A binder for this DUF465 domain-containing protein from Alphaproteobacteria has to cover a mixed surface: helices where charged side chains lie beside leucine and methionine, and a loop rich in tyrosine and glycine. All structures and effects on binding described here are computed predictions, not measurements.

Target sequence: MVAYDEGAEDFYYGGYAMSLEEMIDELKTKHQALEAAIDEQIHRPHPDDIEIASLKKQKLRIKDEIATITNQ

Starting nanobody: QVQLQESGGGLVQAGGSLRLTCALSERTFDFFALGWFRQPPGKEREFVASLGVSTGRTHYTDSVKGRFTISRDNAENTLYLQMNSLKTEDTAVYYCAASTSVLFANPESYDYWGQGTQVTVSS

Predicted starting complex, target first:
Amino acid sequence: MVAYDEGAEDFYYGGYAMSLEEMIDELKTKHQALEAAIDEQIHRPHPDDIEIASLKKQKLRIKDEIATITNQ
Amino acid sequence: QVQLQESGGGLVQAGGSLRLTCALSERTFDFFALGWFRQPPGKEREFVASLGVSTGRTHYTDSVKGRFTISRDNAENTLYLQMNSLKTEDTAVYYCAASTSVLFANPESYDYWGQGTQVTVSS
Repeated sequence: MVAYDEGAEDFYYGGYAMSLEEMIDELKTKHQALEAAIDEQIHRPHPDDIEIASLKKQKLRIKDEIATITNQ
Repeated sequence: QVQLQESGGGLVQAGGSLRLTCALSERTFDFFALGWFRQPPGKEREFVASLGVSTGRTHYTDSVKGRFTISRDNAENTLYLQMNSLKTEDTAVYYCAASTSVLFANPESYDYWGQGTQVTVSS
């Protein structure tokens, strides 16, 4: 199976091309945004524990997806 | 609970311009990707443009490159499609959509959809 190619080759879903590097960059950037959002919540006078748990769950999901795409 | 509503459609002469607006009930941060799709008369819904929420990168189907621009206003939770140099082939119902997946062009990856706005381009 050749679903992913680490070179400059494109990765196709749904009728347009997206490089593997582009997908990874989007995921890593989202992961960083989630870390920032969690940090902002934690430093509030009254942190929202439900929101923090939701953000942490999203962060773990993104980390797992990055690992899957990069075979880690 | 997540609601998307398109506006700005209408009748326009070929060569003209139109700006579509999509109002989102949630922050754009809550989504992974925002997109525009269209359904021409008698055809299946097709991808037009997408925007990665985190990187801001945009993607376009070939037939609209150079003519259409996707953009957003995070403060107003709004997505836009600026359509210039319109052709009769651009006639369709236009839909905005939001996704929690990295697969930006696949309509199955978009979880939330608006009801659509009609764009009609006359010759």

Numbering is sequential along each chain, and residues belong to the binder unless marked as the target's.

In step 1, the variant with F32->M and G52->N is predicted to underperform the starting design by far. F32 in CDR1 lies against target E26, L27, K30 and I62, while G52 in CDR2 grazes target E26. The variant has no reliable placement, so the lost ring and the added bulk are both suspects.

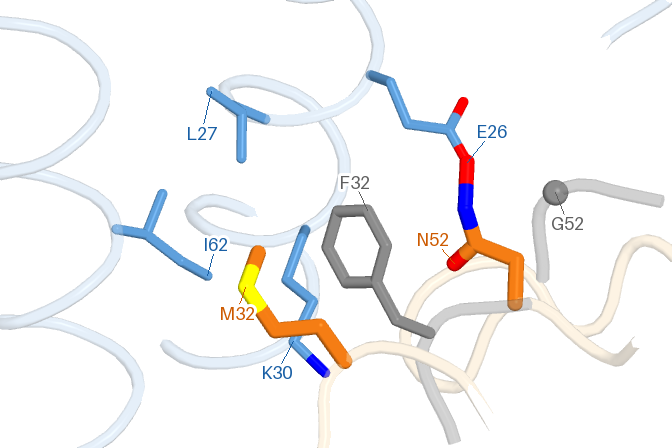
F32->M and G52->N near target E26, L27, K30 and I62, with old side chains gray, new ones orange and target residues blue. In every panel, a dashed line is a polar contact in that particular model; some don't hold up in repeat predictions, and the text doesn't count them.

When step 2 introduces R57->E, V102->Y and N106->Q, predicted binding is greatly weakened. R57 forms a salt bridge with target D25, V102 sits on target M23 and L27, and N106 brushes target Y13. No clear pose emerges, but charge repulsion at 57 and crowding at 102 are plausible.

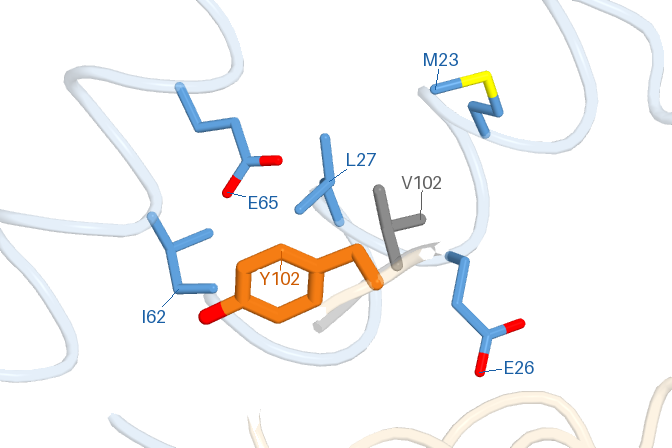
V102->Y near target M23, E26 and L27.

Under F29->L, H59->L and F104->L in step 3, computed affinity falls steeply. F29 covers target A33, L34 and A37, H59 touches target Y16 and hydrogen-bonds to target E22, and F104 meets target M18 and E26. Leucine supplies neither a flat ring nor a polar group, which may explain the uncertain docking.

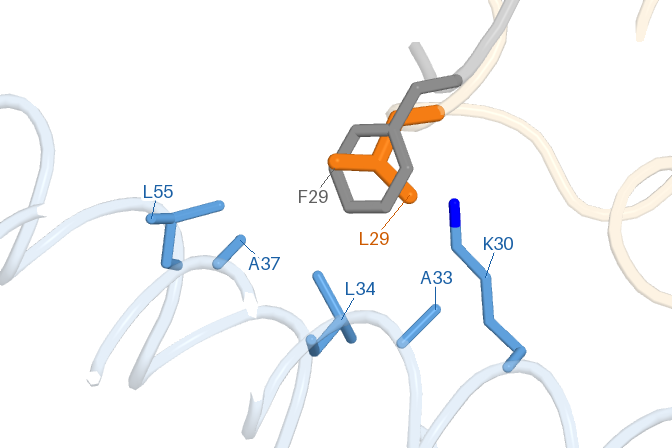
F29->L near target K30, A33, L34 and A37.

Step 4, F31->M with S54->G, has a strongly unfavorable predicted effect. F31 only skims target K30, whereas S54 rests on target T29 and K30 and makes a backbone hydrogen bond with target E26. Glycine may loosen CDR2, though there is no dependable structure to check.

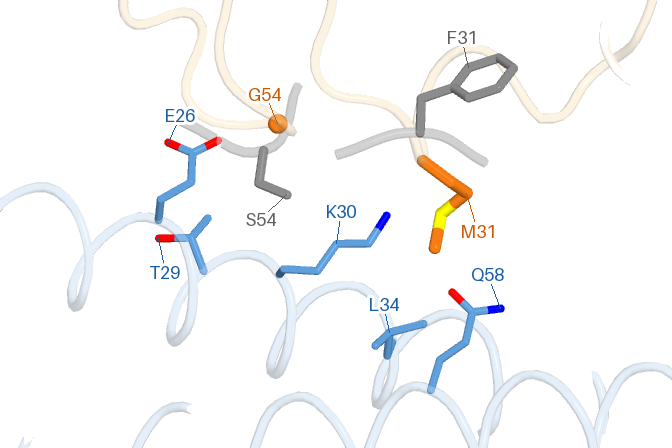
F31->M and S54->G near target E26, T29 and K30.

In step 5, F32->L, R57->Q and A105->S leave modelled binding about the same. L32 still reaches target L27, K30 and I62, Q57 gives up the salt bridge to target D25, and S105 adds a hydrogen bond to the backbone of target Y16. Gains and losses may cancel, but neither the ring at 32 nor that salt bridge looks indispensable. The starting design stays.

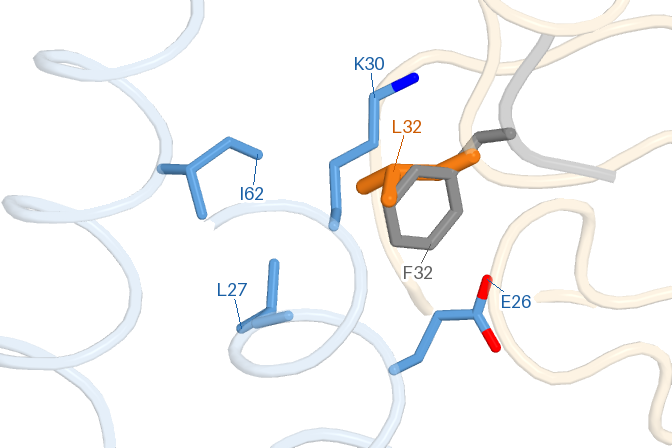
F32->L near target E26, L27, K30 and I62.

The step 6 variant, with V53->N and L103->W, loses on predicted affinity. V53 makes a backbone hydrogen bond with target E26, and L103 in CDR3 leans on target M23. Tryptophan may be too large there, although the new geometry is unresolved.

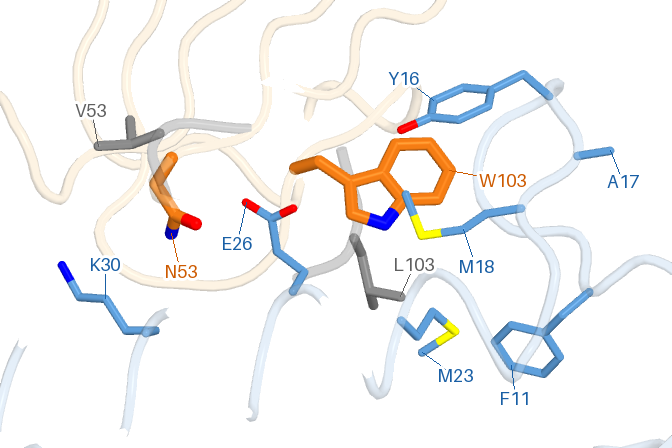
L103->W and V53->N near target Y16, M18, M23 and E26.

With G52->N, T55->N and A105->Y, step 7 is predicted to fall far short of the best design so far. G52 borders target E26, T55 hydrogen-bonds to that glutamate, and A105 sits against target Y16. Each side chain grows and the pose becomes uncertain, suggesting too little room.

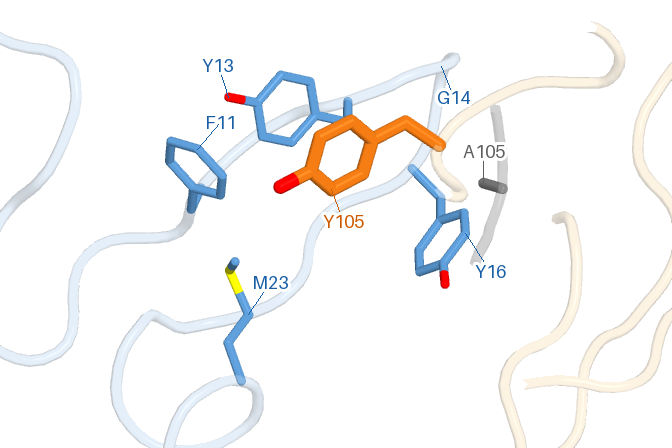
A105->Y near target F11, Y13 and Y16.

When step 8 brings in F29->Y and S54->Y, predicted binding improves. Y54 keeps the serine's contacts and extends to target A33, so its ring plausibly helps by covering more of the helix. Y29 holds none of the phenylalanine's contacts steadily. Also lost are the R27 salt bridge to target E51, the V53 bond with target E26 and the T55 contact with target T29, so the contacts explain the gain only partly. Both substitutions are carried forward.

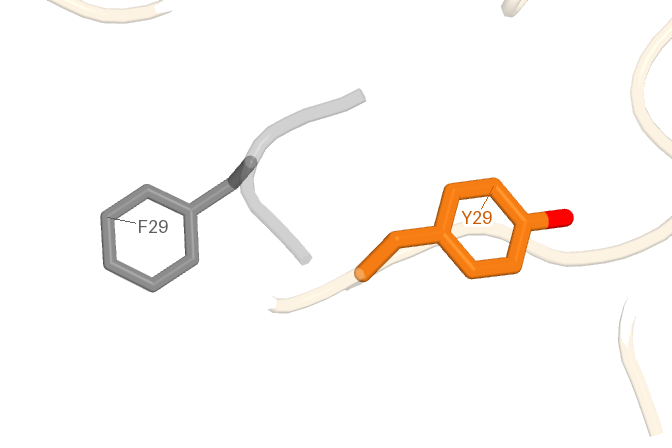
F29->Y, with no target residue close enough to be drawn.

Under A33->Q, F104->L and S109->R in step 9, expected affinity drops far below that of the step 8 design. Binder A33 and S109 have no lasting contacts, while F104 lies on target M18 and E26 and makes a backbone hydrogen bond with target Y16. Losing the ring is a likely cost, but the variant cannot be placed reliably.

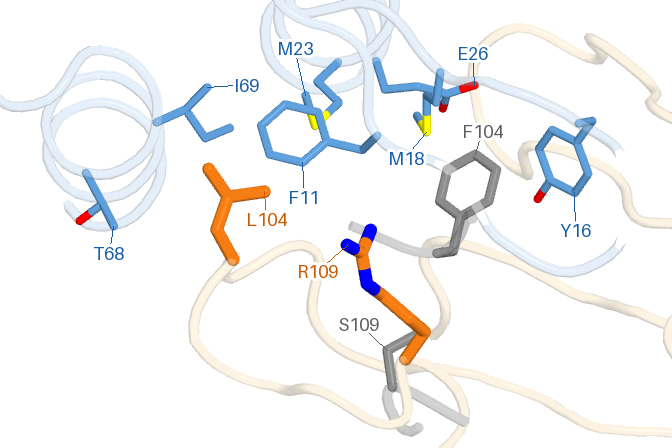
F104->L and S109->R with target Y16, M18, E26, T68 and I69.

For G52->R and S109->R in step 10, the computed effect is strongly unfavorable. An arginine replacing the glycine beside target E26 could in principle pair with it, yet no convincing complex results. Since S109 has no steady contact, crowding at 52 is the simpler inference.

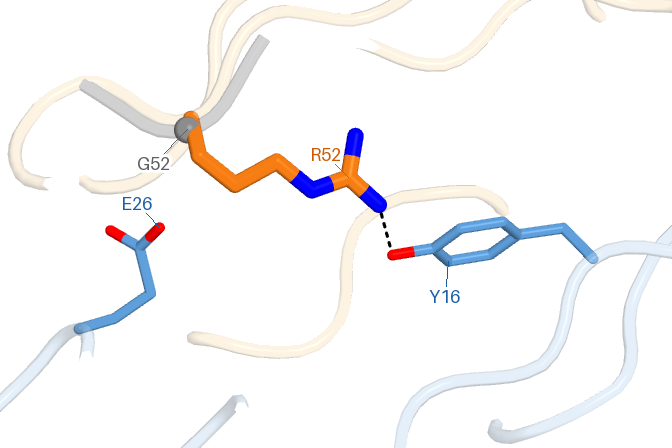
G52->R near target Y16 and E26.

In step 11, F32->Y, V53->G and F104->L sharply decrease modelled binding. Y32 keeps target L27 and K30 but loses target E26, with which G53 makes a backbone hydrogen bond. L104 leaves target M18 and E26 and merely grazes target M23. The binder shifts, bringing F47, P107 and Y110 onto the target loop while S50 and H59 lose target Y16. This fits an anchoring role for F104.

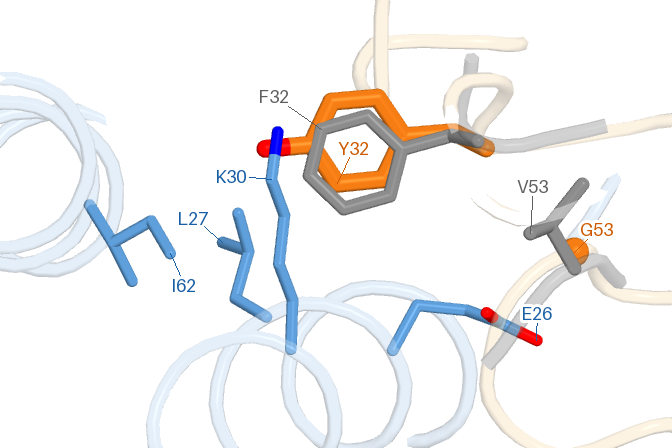
F32->Y and V53->G near target E26, L27 and K30.

Against the best design so far, step 12, with D30->E, T55->P and F104->Y, loses heavily on predicted affinity. D30 forms a salt bridge with target R61, and T55 bonds to target E26 through both side chain and backbone. Proline lacks those donors, and a hydroxyl at 104 may fit poorly by target M18 and E26. No trustworthy pose separates these possibilities.

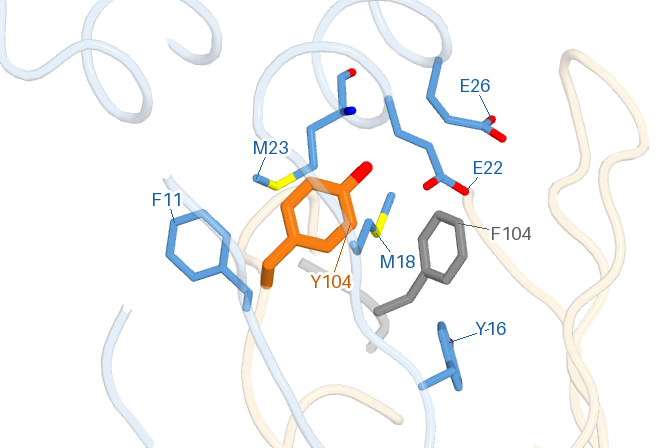
F104->Y near target Y16, M18 and E26.

The step 13 variant, with S50->T, Y54->D and T55->D, is predicted to underperform badly. S50 hydrogen-bonds to target Y16, and Y54 and T55 line the helix carrying target D25 and E26. The docking is uncertain, but new carboxylates would probably be repelled there.

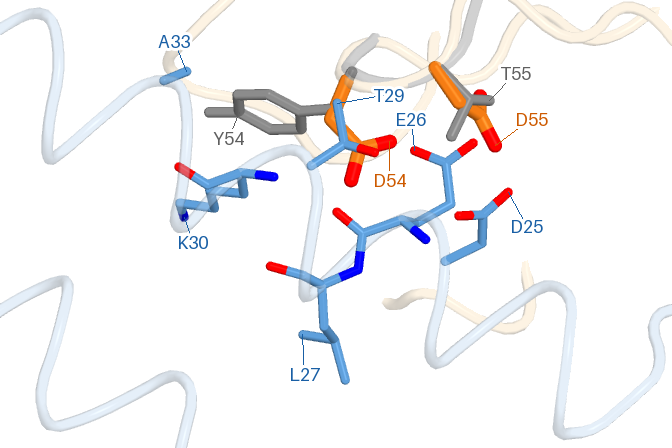
Y54->D and T55->D near target D25, E26, T29 and K30.

When T55->W, L103->V and N106->A enter in step 14, computed binding is much weaker. Tryptophan removes the hydroxyl that bonds to target E26, valine shortens the reach toward target M23, and alanine trims a residue near target Y13. With no firm pose, bulk at 55 is only a reasonable guess.

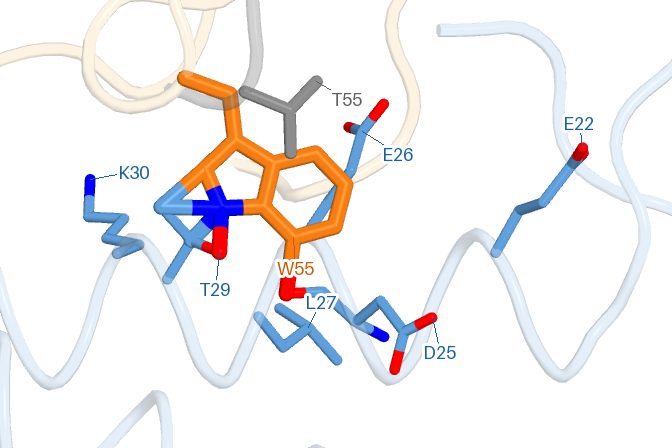
T55->W near target D25, E26 and T29.

Under S50->L, G52->K and R57->I in step 15, predicted affinity moves downward. L50 touches target Y16 without the serine's hydrogen bond. K52 gains a salt bridge to target E22, but H59 loses its bond to that residue and I57 abandons target E22 and D25. New contacts from framework F37 and F47 to target Y13 apparently do not repay these losses.

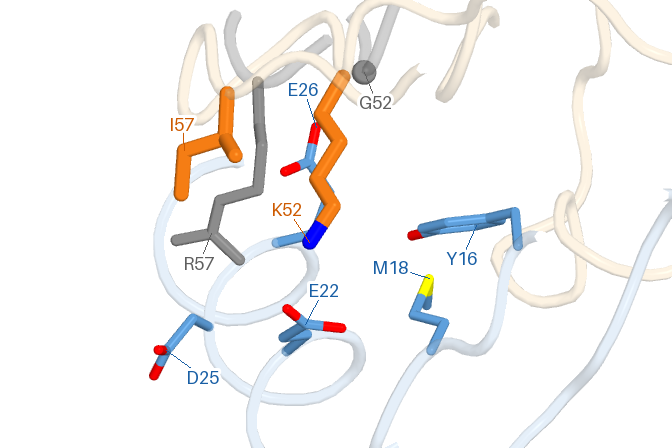
G52->K and R57->I near target E22, D25 and E26.

Step 16 combines D30->W, F32->Y and G52->R, with a very unfavorable predicted effect. It removes the charge paired with target R61, adds a hydroxyl near target L27 and again puts arginine beside target E26. Any of these could account for the lack of a settled pose.

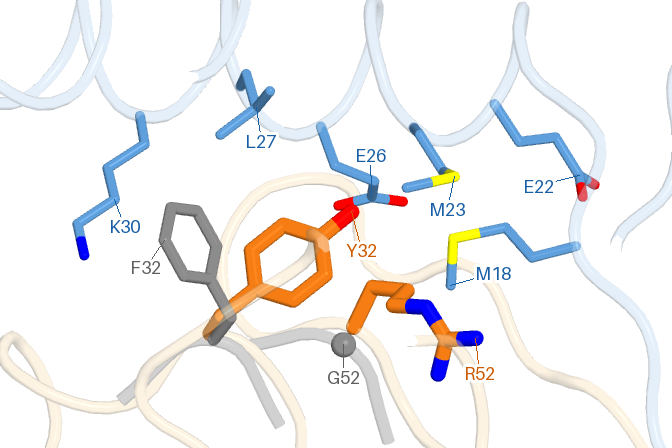
F32->Y and G52->R near target E22, E26, L27 and K30.

In step 17, Y54->L, F104->L and A105->Q greatly decrease modelled binding. The rings over target T29, K30 and A33 and over target M18 and E26 both go, and glutamine enters where alanine meets target Y16 and M18. The complex is poorly defined, and both lost packing and crowding may contribute.

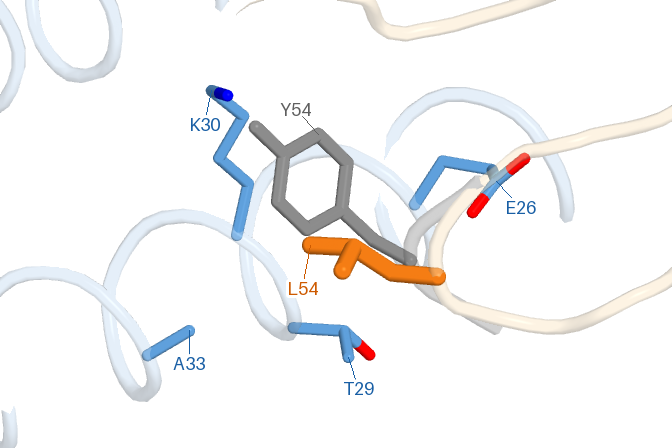
Y54->L near target E26, T29, K30 and A33.

Against the best design so far, step 18, with L103->N, A105->G and S109->R, wins on predicted affinity by a wide margin. N103 still touches target M23, and R109, like the serine, has no stable partner. G105 trades packing against target Y16 and M18 for a backbone-to-backbone hydrogen bond with target Y16, while F47 and P107 gain target G15. Y54 and F104 lose their backbone bonds. Removing the methyl may let the target loop come closer, though no substitution is tested alone. All three are kept.

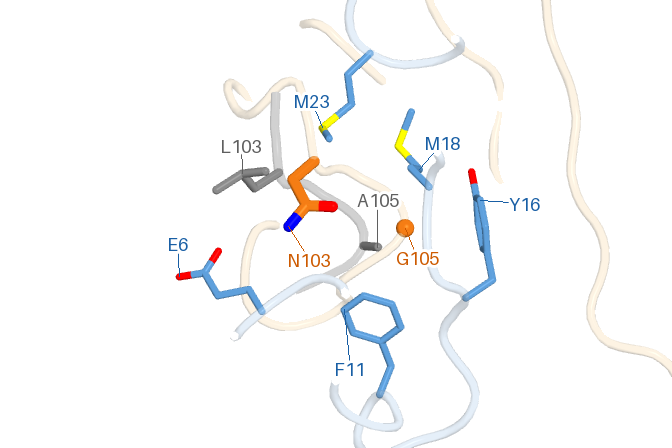
A105->G and L103->N near target Y16, M18 and M23.

The overall best design carries F29->Y, S54->Y, L103->N, A105->G and S109->R. It is predicted to bind far better than the start, with moderate confidence in its interface.

Final sequence: QVQLQESGGGLVQAGGSLRLTCALSERTYDFFALGWFRQPPGKEREFVASLGVYTGRTHYTDSVKGRFTISRDNAENTLYLQMNSLKTEDTAVYYCAASTSVNFGNPERYDYWGQGTQVTVSS

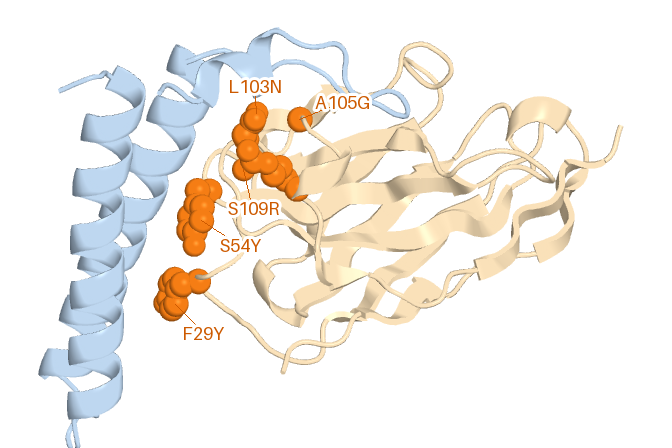
The final complex, with the target pale blue, the binder pale orange and side chains that differ from the start as orange spheres.

The predictions favor a binder that holds both the helices and the loop. On the helical side, that means a nonpolar residue at 32 against target L27 and K30, tyrosine at 54 across target T29, K30 and A33, and valine at 102 by target M23. Threonine at 55 bonds to target E26, and phenylalanine at 104 spans target M18 and E26. In the final model Y29 also reaches target L34, A37 and L55, though this contact varies between models. Arginine at 57 complements target D25 but may be replaceable, and position 103 accepts asparagine.

At the loop, the predictions favor a small residue at 105, with glycine in the best design, supported by F47 along target Y13 to Y16 and by S50 and H59 at target Y16. They argue against enlarging G52, replacing T55 or F104, adding bulk at 105, and placing acidic side chains opposite target D25 and E26. Each of these cautions is inferred from substitutions made in combination.